Researcher: The target is endoribonuclease L-PSP from Pseudomonadota: MTIDRHPDGLIGKCSAAVHGGLAYIVANAPEPGEGILDQTSGCLAELDRLLRSVGSDRTRVLQVTVYLSDIADKPRMDSIWMPWIGAEENWPQRACVGADLDPGYLIEIVATAVVGSD

The starting nanobody, numbered sequentially along its chain, is: QVQLQESGGGLVQAGGSLRLSCAASGTISTNYYDGWYRQAPGKQREWVAGILDDGRTTYADFVKGRFTISRDNAKNTVFLQMNSLKPEDTAVYYCNREDTGVNDDNPPWGKGTQVTVSS

Computed backbone of the complex, before any changes:
Amino acid sequence: MTIDRHPDGLIGKCSAAVHGGLAYIVANAPEPGEGILDQTSGCLAELDRLLRSVGSDRTRVLQVTVYLSDIADKPRMDSIWMPWIGAEENWPQRACVGADLDPGYLIEIVATAVVGSD
Amino acid sequence: QVQLQESGGGLVQAGGSLRLSCAASGTISTNYYDGWYRQAPGKQREWVAGILDDGRTTYADFVKGRFTISRDNAKNTVFLQMNSLKPEDTAVYYCNREDTGVNDDNPPWGKGTQVTVSS
């Protein structure tokens, strides 16, 4: 099987790669400098866009790693995440960890999702 | 480690109201997000409503203004006021807390509290 790469205008990387019915996706907050609630909302909207671009959606996410610049933001991130992810049948495996991010960015999401037909 | 215990369920007629309680004990954090969840027979658990430590609330779409989540900080207790109950609200209701501390694994689910809405 070939690897389908979605460049999305990036240099030296792509926003999504698809192989074997799985998509590997990185979603960033679209704007630096906003607070964690706004950046999480924006990051999840970007994740939605990327999922749709590969023929997936939020109900088909398998694994997520959430990187926070400050782990103390986790409850506020979750206040946006929970309405977004909804029912337990759609809850992915998830890790949430603290990490240095580019200045002004508070969140980054790495996700693996199922693509293709049900 | 925080421990959460649900209470307040029961049998109620359609259109009625119930108030659920979630008493928290153990280590108390200043950064947390408490949630109510429910599981109907034969279905997976679903998120119902949440409240941040600063009082900000969020609700699932199916609530449609019928439920209100609140918190009494003095009693370290989270409530779910359920009005205009429908038979489809019949479920075991659970509470849980997400915080920054211990790990990204869920705390163990409690036994929950049964809500039964008769037509």

All structures and binding effects here are computed estimates, untested by experiment.

Is R56F, in the binder's CDR2, an improvement or a regression?

Modeller: A predicted improvement, so it becomes the parent, the best design so far. Arg56 rests against target Leu37, while Phe56 also reaches Ser79 and Ile80. An uncharged side chain probably suits this largely nonpolar patch better. Elsewhere, binder Asn31 gains a hydrogen bond to the backbone of target Ala72.

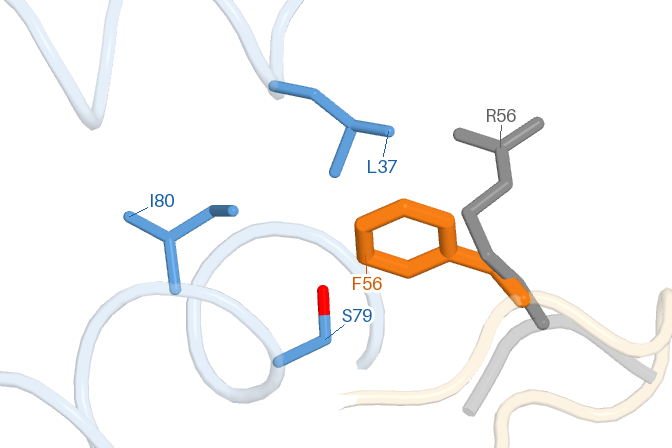
R56F beside target Leu37, Ser79 and Ile80, with the old side chain gray, the new one orange and target residues blue. Only one of the repeated predictions is pictured each time, with dashes for its possible hydrogen bonds; the text counts only contacts that most of the models share.

Researcher: Would ordering T58E, also in CDR2, give me a better binder?

Modeller: No, a worse one is predicted, and the parent stays. Both Thr58 and Glu58 lie against target Pro83, so the contacts don't explain the loss. Placing a carboxylate beside a nonpolar ring may be costly.

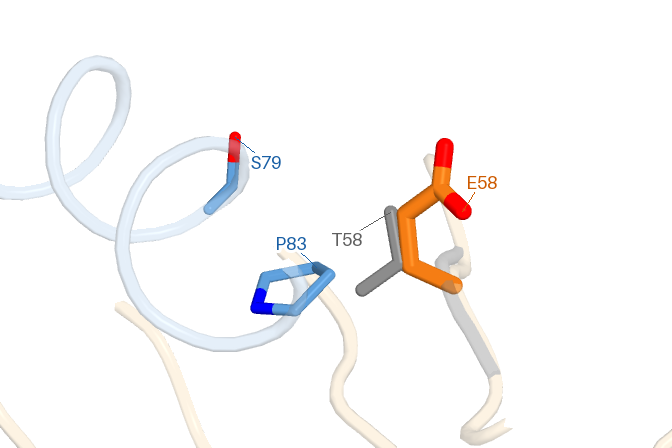
T58E with target Ser79 and Pro83.

Researcher: Is the binder worse after N31F+Y32W+L52Y?

Modeller: Yes, it is predicted to bind far worse, with no reliable placement on the target. In the parent's CDR1, Asn31 hydrogen-bonds to target Ala72 and Arg76, and Tyr32 grazes Pro75. In CDR2, Leu52 nestles against target Pro75, Arg76 and Ser79. Larger rings may crowd this helix, but no substitution can be singled out.

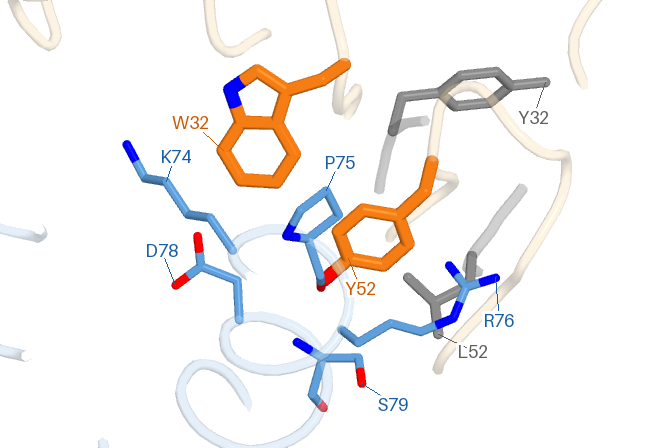
L52Y and Y32W near target Pro75, Arg76 and Ser79.

Researcher: Is L52H+D54L+D99V neutral for binding?

Modeller: No, it is modelled as highly detrimental, and the bound arrangement is uncertain. It makes binder position 52 more polar and removes Asp54's salt bridge to target Arg76. Either could matter more than losing CDR3's Asp99, which only brushes target Lys74 and Pro75.

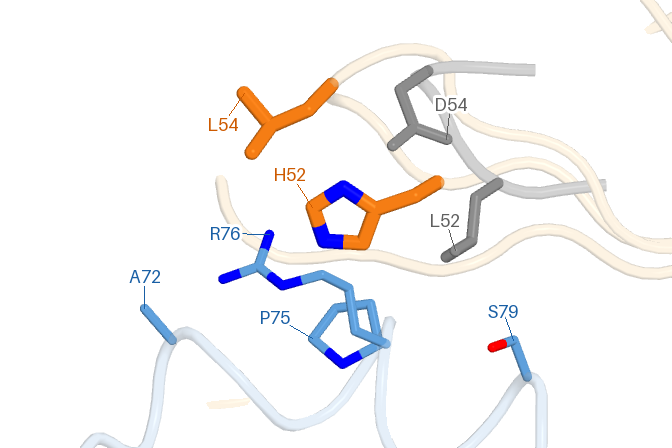
L52H and D54L near target Pro75, Arg76 and Ser79.

Researcher: Give me a call on N31Y+E98T+G101R: keep, cut or indifferent?

Modeller: Cut; predicted binding worsens sharply. Tyr31 touches target Ala72 and Pro75 but lacks Asn31's hydrogen bonds. In CDR3, Thr98 trades Glu98's salt bridge with target Lys74 for a hydrogen bond to Asp78. Arg101 bonds through its backbone to target Lys74, where glycine had no steady contact. The lost bonds, or added positive charge near that lysine, may outweigh the gains.

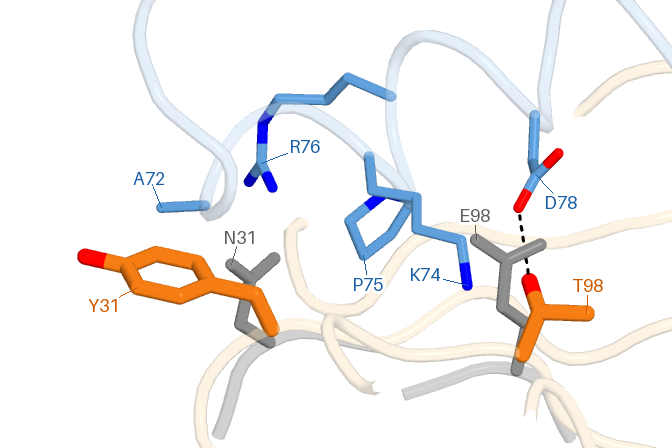
E98T and N31Y with target Ala72, Lys74, Pro75, Arg76 and Asp78.

Researcher: How does Y32L+L52Y+F56S change binding?

Modeller: It severely erodes predicted binding, leaving no trustworthy pose. Binder Tyr32 has little contact to lose. Likelier causes are a bulky tyrosine replacing Leu52 against the target helix, or a small polar serine replacing Phe56 beside target Leu37 and Ile80.

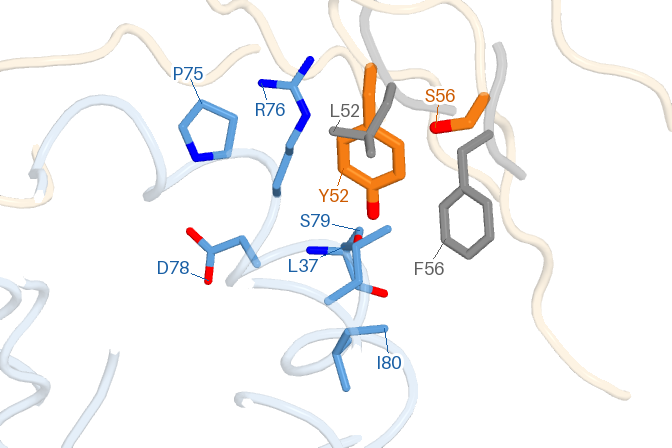
L52Y and F56S with target Leu37, Pro75, Arg76, Ser79 and Ile80.

Researcher: Is L52Y+D99E+G101S an improvement or a regression over the parent?

Modeller: A large predicted regression, without a dependable complex. Binder Asp99 and Gly101 hardly engage the target in the parent, so suspicion falls on losing Leu52's fit against the helix, though changes to CDR3's shape could contribute.

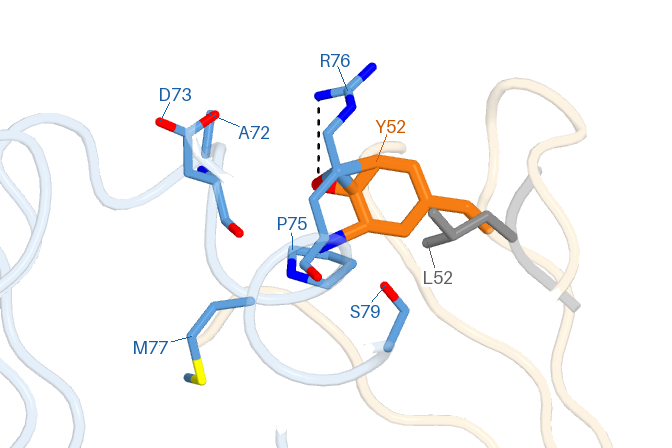
L52Y near target Pro75, Arg76 and Ser79.

Researcher: Would L52Q alone give me a better binder?

Modeller: No, a far worse one is expected, and its position on the target is unresolved. This isolates binder Leu52. Glutamine is similar in size but polar, suggesting that the surface formed by target Pro75, Arg76 and Ser79 needs a hydrophobic partner.

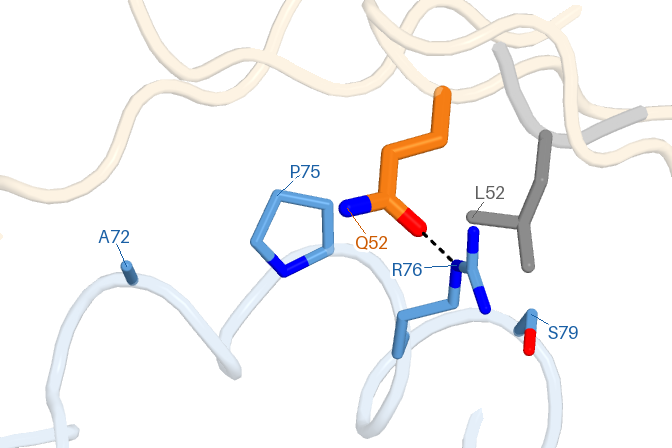
L52Q with target Ala72, Pro75, Arg76 and Ser79.

Researcher: Does Y33N, in CDR1, leave the binder worse than the parent?

Modeller: Yes, computed binding is far worse, with no convincing docked arrangement. Tyr33 spans target Pro75, Asp78, Ser79 and Met82. Asparagine is probably too small and polar to cover that stretch of helix.

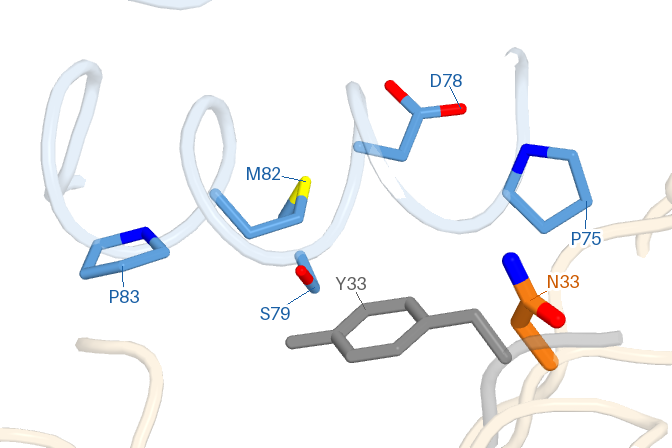
Y33N with target Pro75, Asp78, Ser79 and Met82.

Researcher: Is N31A+Y32F+Y33W a neutral change?

Modeller: No, it is predicted to be strongly detrimental. Ala31 loses the hydrogen bonds to target Ala72 and Arg76, while Phe32 skims Pro75 as tyrosine does. Trp33 retains target Pro75, Ser79 and Met82 but loses Asp78, and binder Thr58 leaves target Pro83. Both the missing bonds and the larger ring are plausible causes.

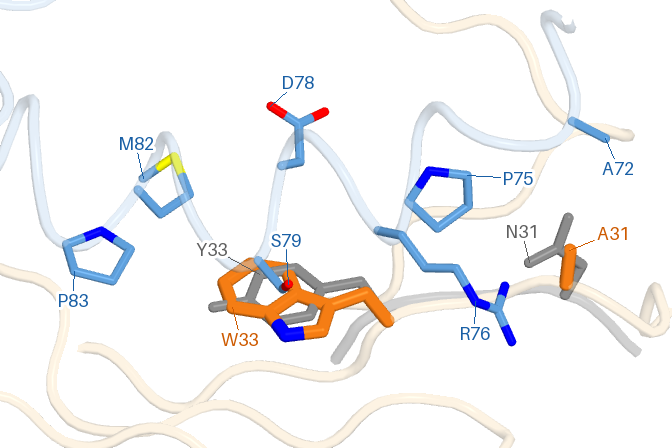
Y33W and N31A with target Ala72, Pro75, Arg76, Asp78 and Met82.

Researcher: What is your call on E98M: keep, cut or indifferent?

Modeller: Keep; predicted binding improves, and it joins R56F in the parent. Glu98 forms a salt bridge with target Lys74 but sits close to the negatively charged Asp78. Met98 gives up that bridge and lies against target Asp78 and Met82. Relieving repulsion and adding nonpolar contact apparently outweigh the lost ion pair.

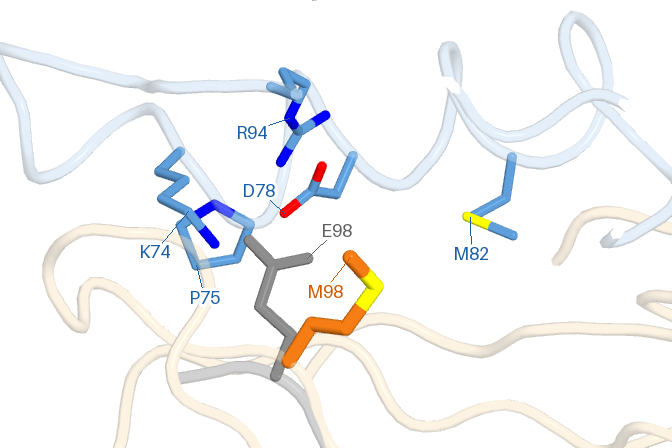
E98M with target Lys74, Asp78 and Met82.

Researcher: Briefly, what does Y33S+D54G+D104G do to binding?

Modeller: It greatly erodes modelled binding, and no reliable pose emerges. The binder loses Tyr33's ring, Asp54's salt bridge to target Arg76, and Asp104's bridges from CDR3 to target Lys74 and Arg94. Given Y33N, the small polar residue at 33 could be enough, but this design doesn't separate the effects.

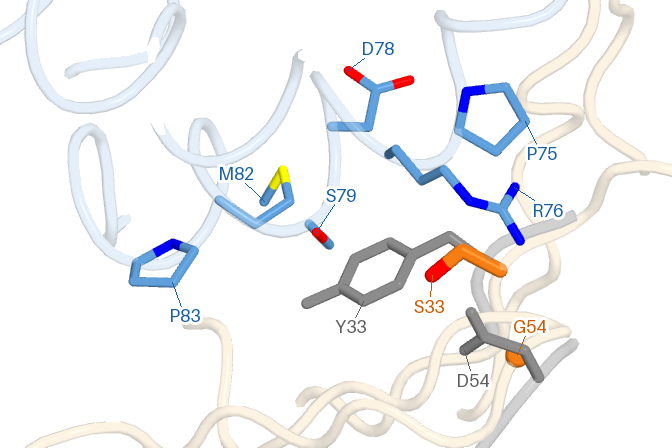
Y33S and D54G, laid onto the parent's pose, with target Pro75, Arg76, Asp78 and Met82.

Researcher: Is L52F+D53W+T100W an improvement or a regression?

Modeller: A major predicted regression, too uncertain in placement to assign new contacts. Large aromatics replace binder Leu52, Asp53, which pairs with target Arg76, and Thr100, which rests on target Ala72 and Pro75. Crowding and the lost charge pairing may both contribute.

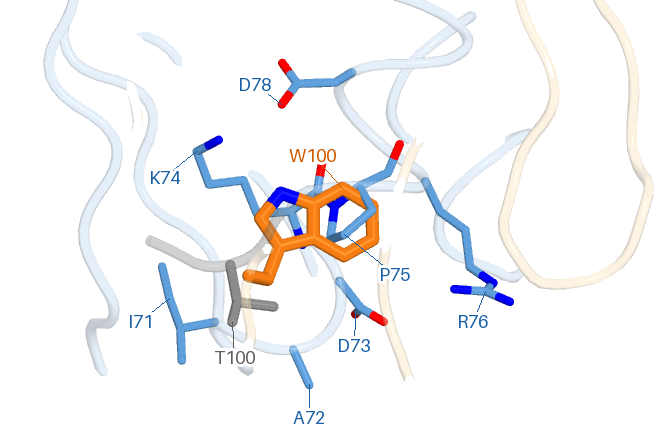
T100W, laid onto the parent's pose, near target Ala72, Lys74 and Pro75.

Researcher: Would ordering Y33L give me a better binder than I have now?

Modeller: No, an equivalent one is predicted, so the parent keeps Tyr33. Leucine holds target Asp78 and Ser79 but loses Pro75 and Met82. Binder Thr58 exchanges its contact with target Pro83 for a hydrogen bond to Ser79's backbone, and binder Trp109 leaves target Trp91. Set against Y33N, this suggests that hydrophobic bulk matters more here than aromaticity.

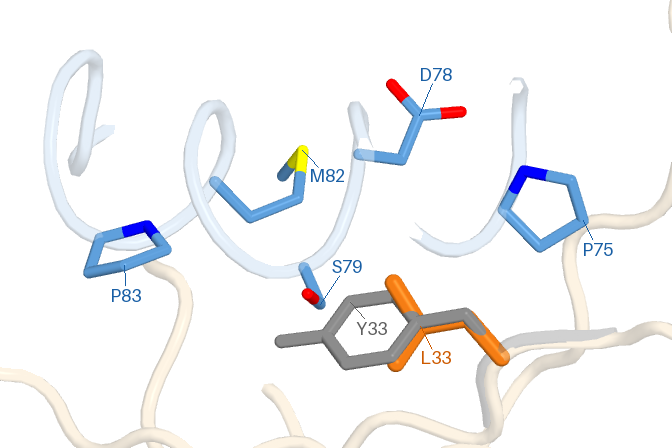
Y33L with target Pro75, Asp78, Ser79 and Met82.

Researcher: Is the binder worse after Y32V+T100D+D104S?

Modeller: No, it is predicted to bind better, and this becomes the parent. Val32 only grazes target Pro75, like tyrosine, and Asp100 keeps threonine's contacts with target Ala72 and Pro75. Ser104 has no steady contact, shedding the salt bridges to target Lys74 and Arg94 along with a like charge near Asp78. Relieved repulsion would echo E98M, but no single substitution can take the credit.

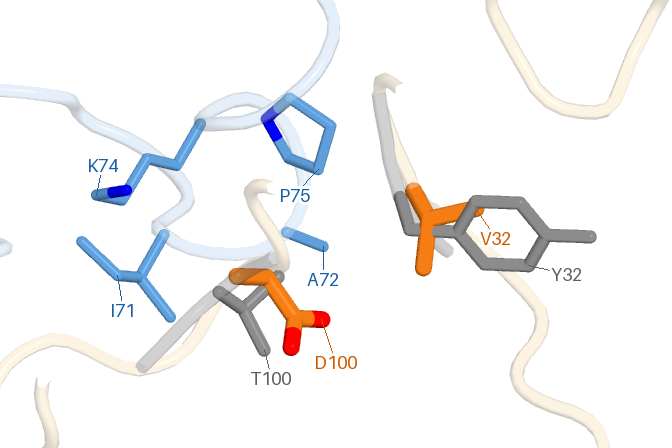
T100D and Y32V with target Ile71, Ala72, Lys74 and Pro75.

Researcher: Is F56V neutral as far as binding goes?

Modeller: Yes, it is predicted to be about neutral, and Phe56 stays. In this parent the ring touches target Leu37 and Ser79, whereas valine makes no lasting contact. The earlier gain from R56F may therefore owe more to removing arginine than to aromatic packing.

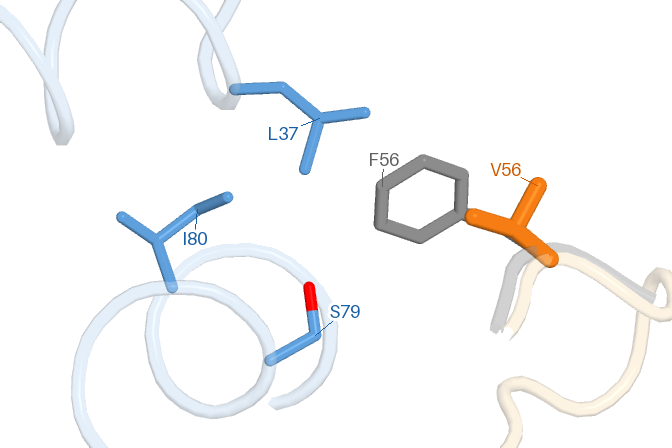
F56V with target Leu37, Ser79 and Ile80.

Researcher: Which design is best overall?

Modeller: The one carrying Y32V+R56F+E98M+T100D+D104S, which has a confidently modelled interface and far better predicted binding than the start: QVQLQESGGGLVQAGGSLRLSCAASGTISTNVYDGWYRQAPGKQREWVAGILDDGFTTYADFVKGRFTISRDNAKNTVFLQMNSLKPEDTAVYYCNRMDDGVNSDNPPWGKGTQVTVSS

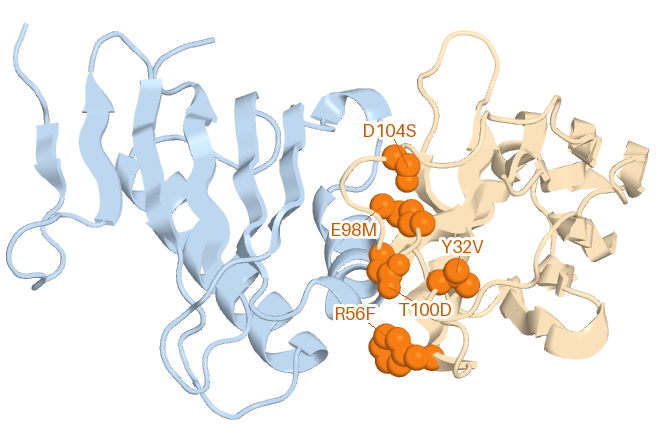
The final complex, with the target pale blue, the binder pale orange and side chains that differ from the start as orange spheres.

Researcher: What does this target want from a binder?

Modeller: The predictions favor hydrophobic cover for the target helix from Pro75 to Met82: leucine at binder position 52, tyrosine or leucine at 33, and methionine at 98. Framework Tyr37 and Trp47 also meet target Met82, and binder Arg45 pairs with target Glu88, though no substitution tests these.

Around that core, the favored designs retain binder Asn31's hydrogen bonds to target Ala72 and Arg76, and the salt bridges from binder Asp53 and Asp54 to Arg76. Their individual worth is uncertain because they change only in combinations. Position 56 does equally well with phenylalanine or valine.

The predictions disfavor polar replacements for binder Leu52 or Tyr33, glutamate at 58, and every combination tried with an aromatic ring at 52. They also lean against acidic binder residues close to target Asp78, even when those residues make salt bridges nearby.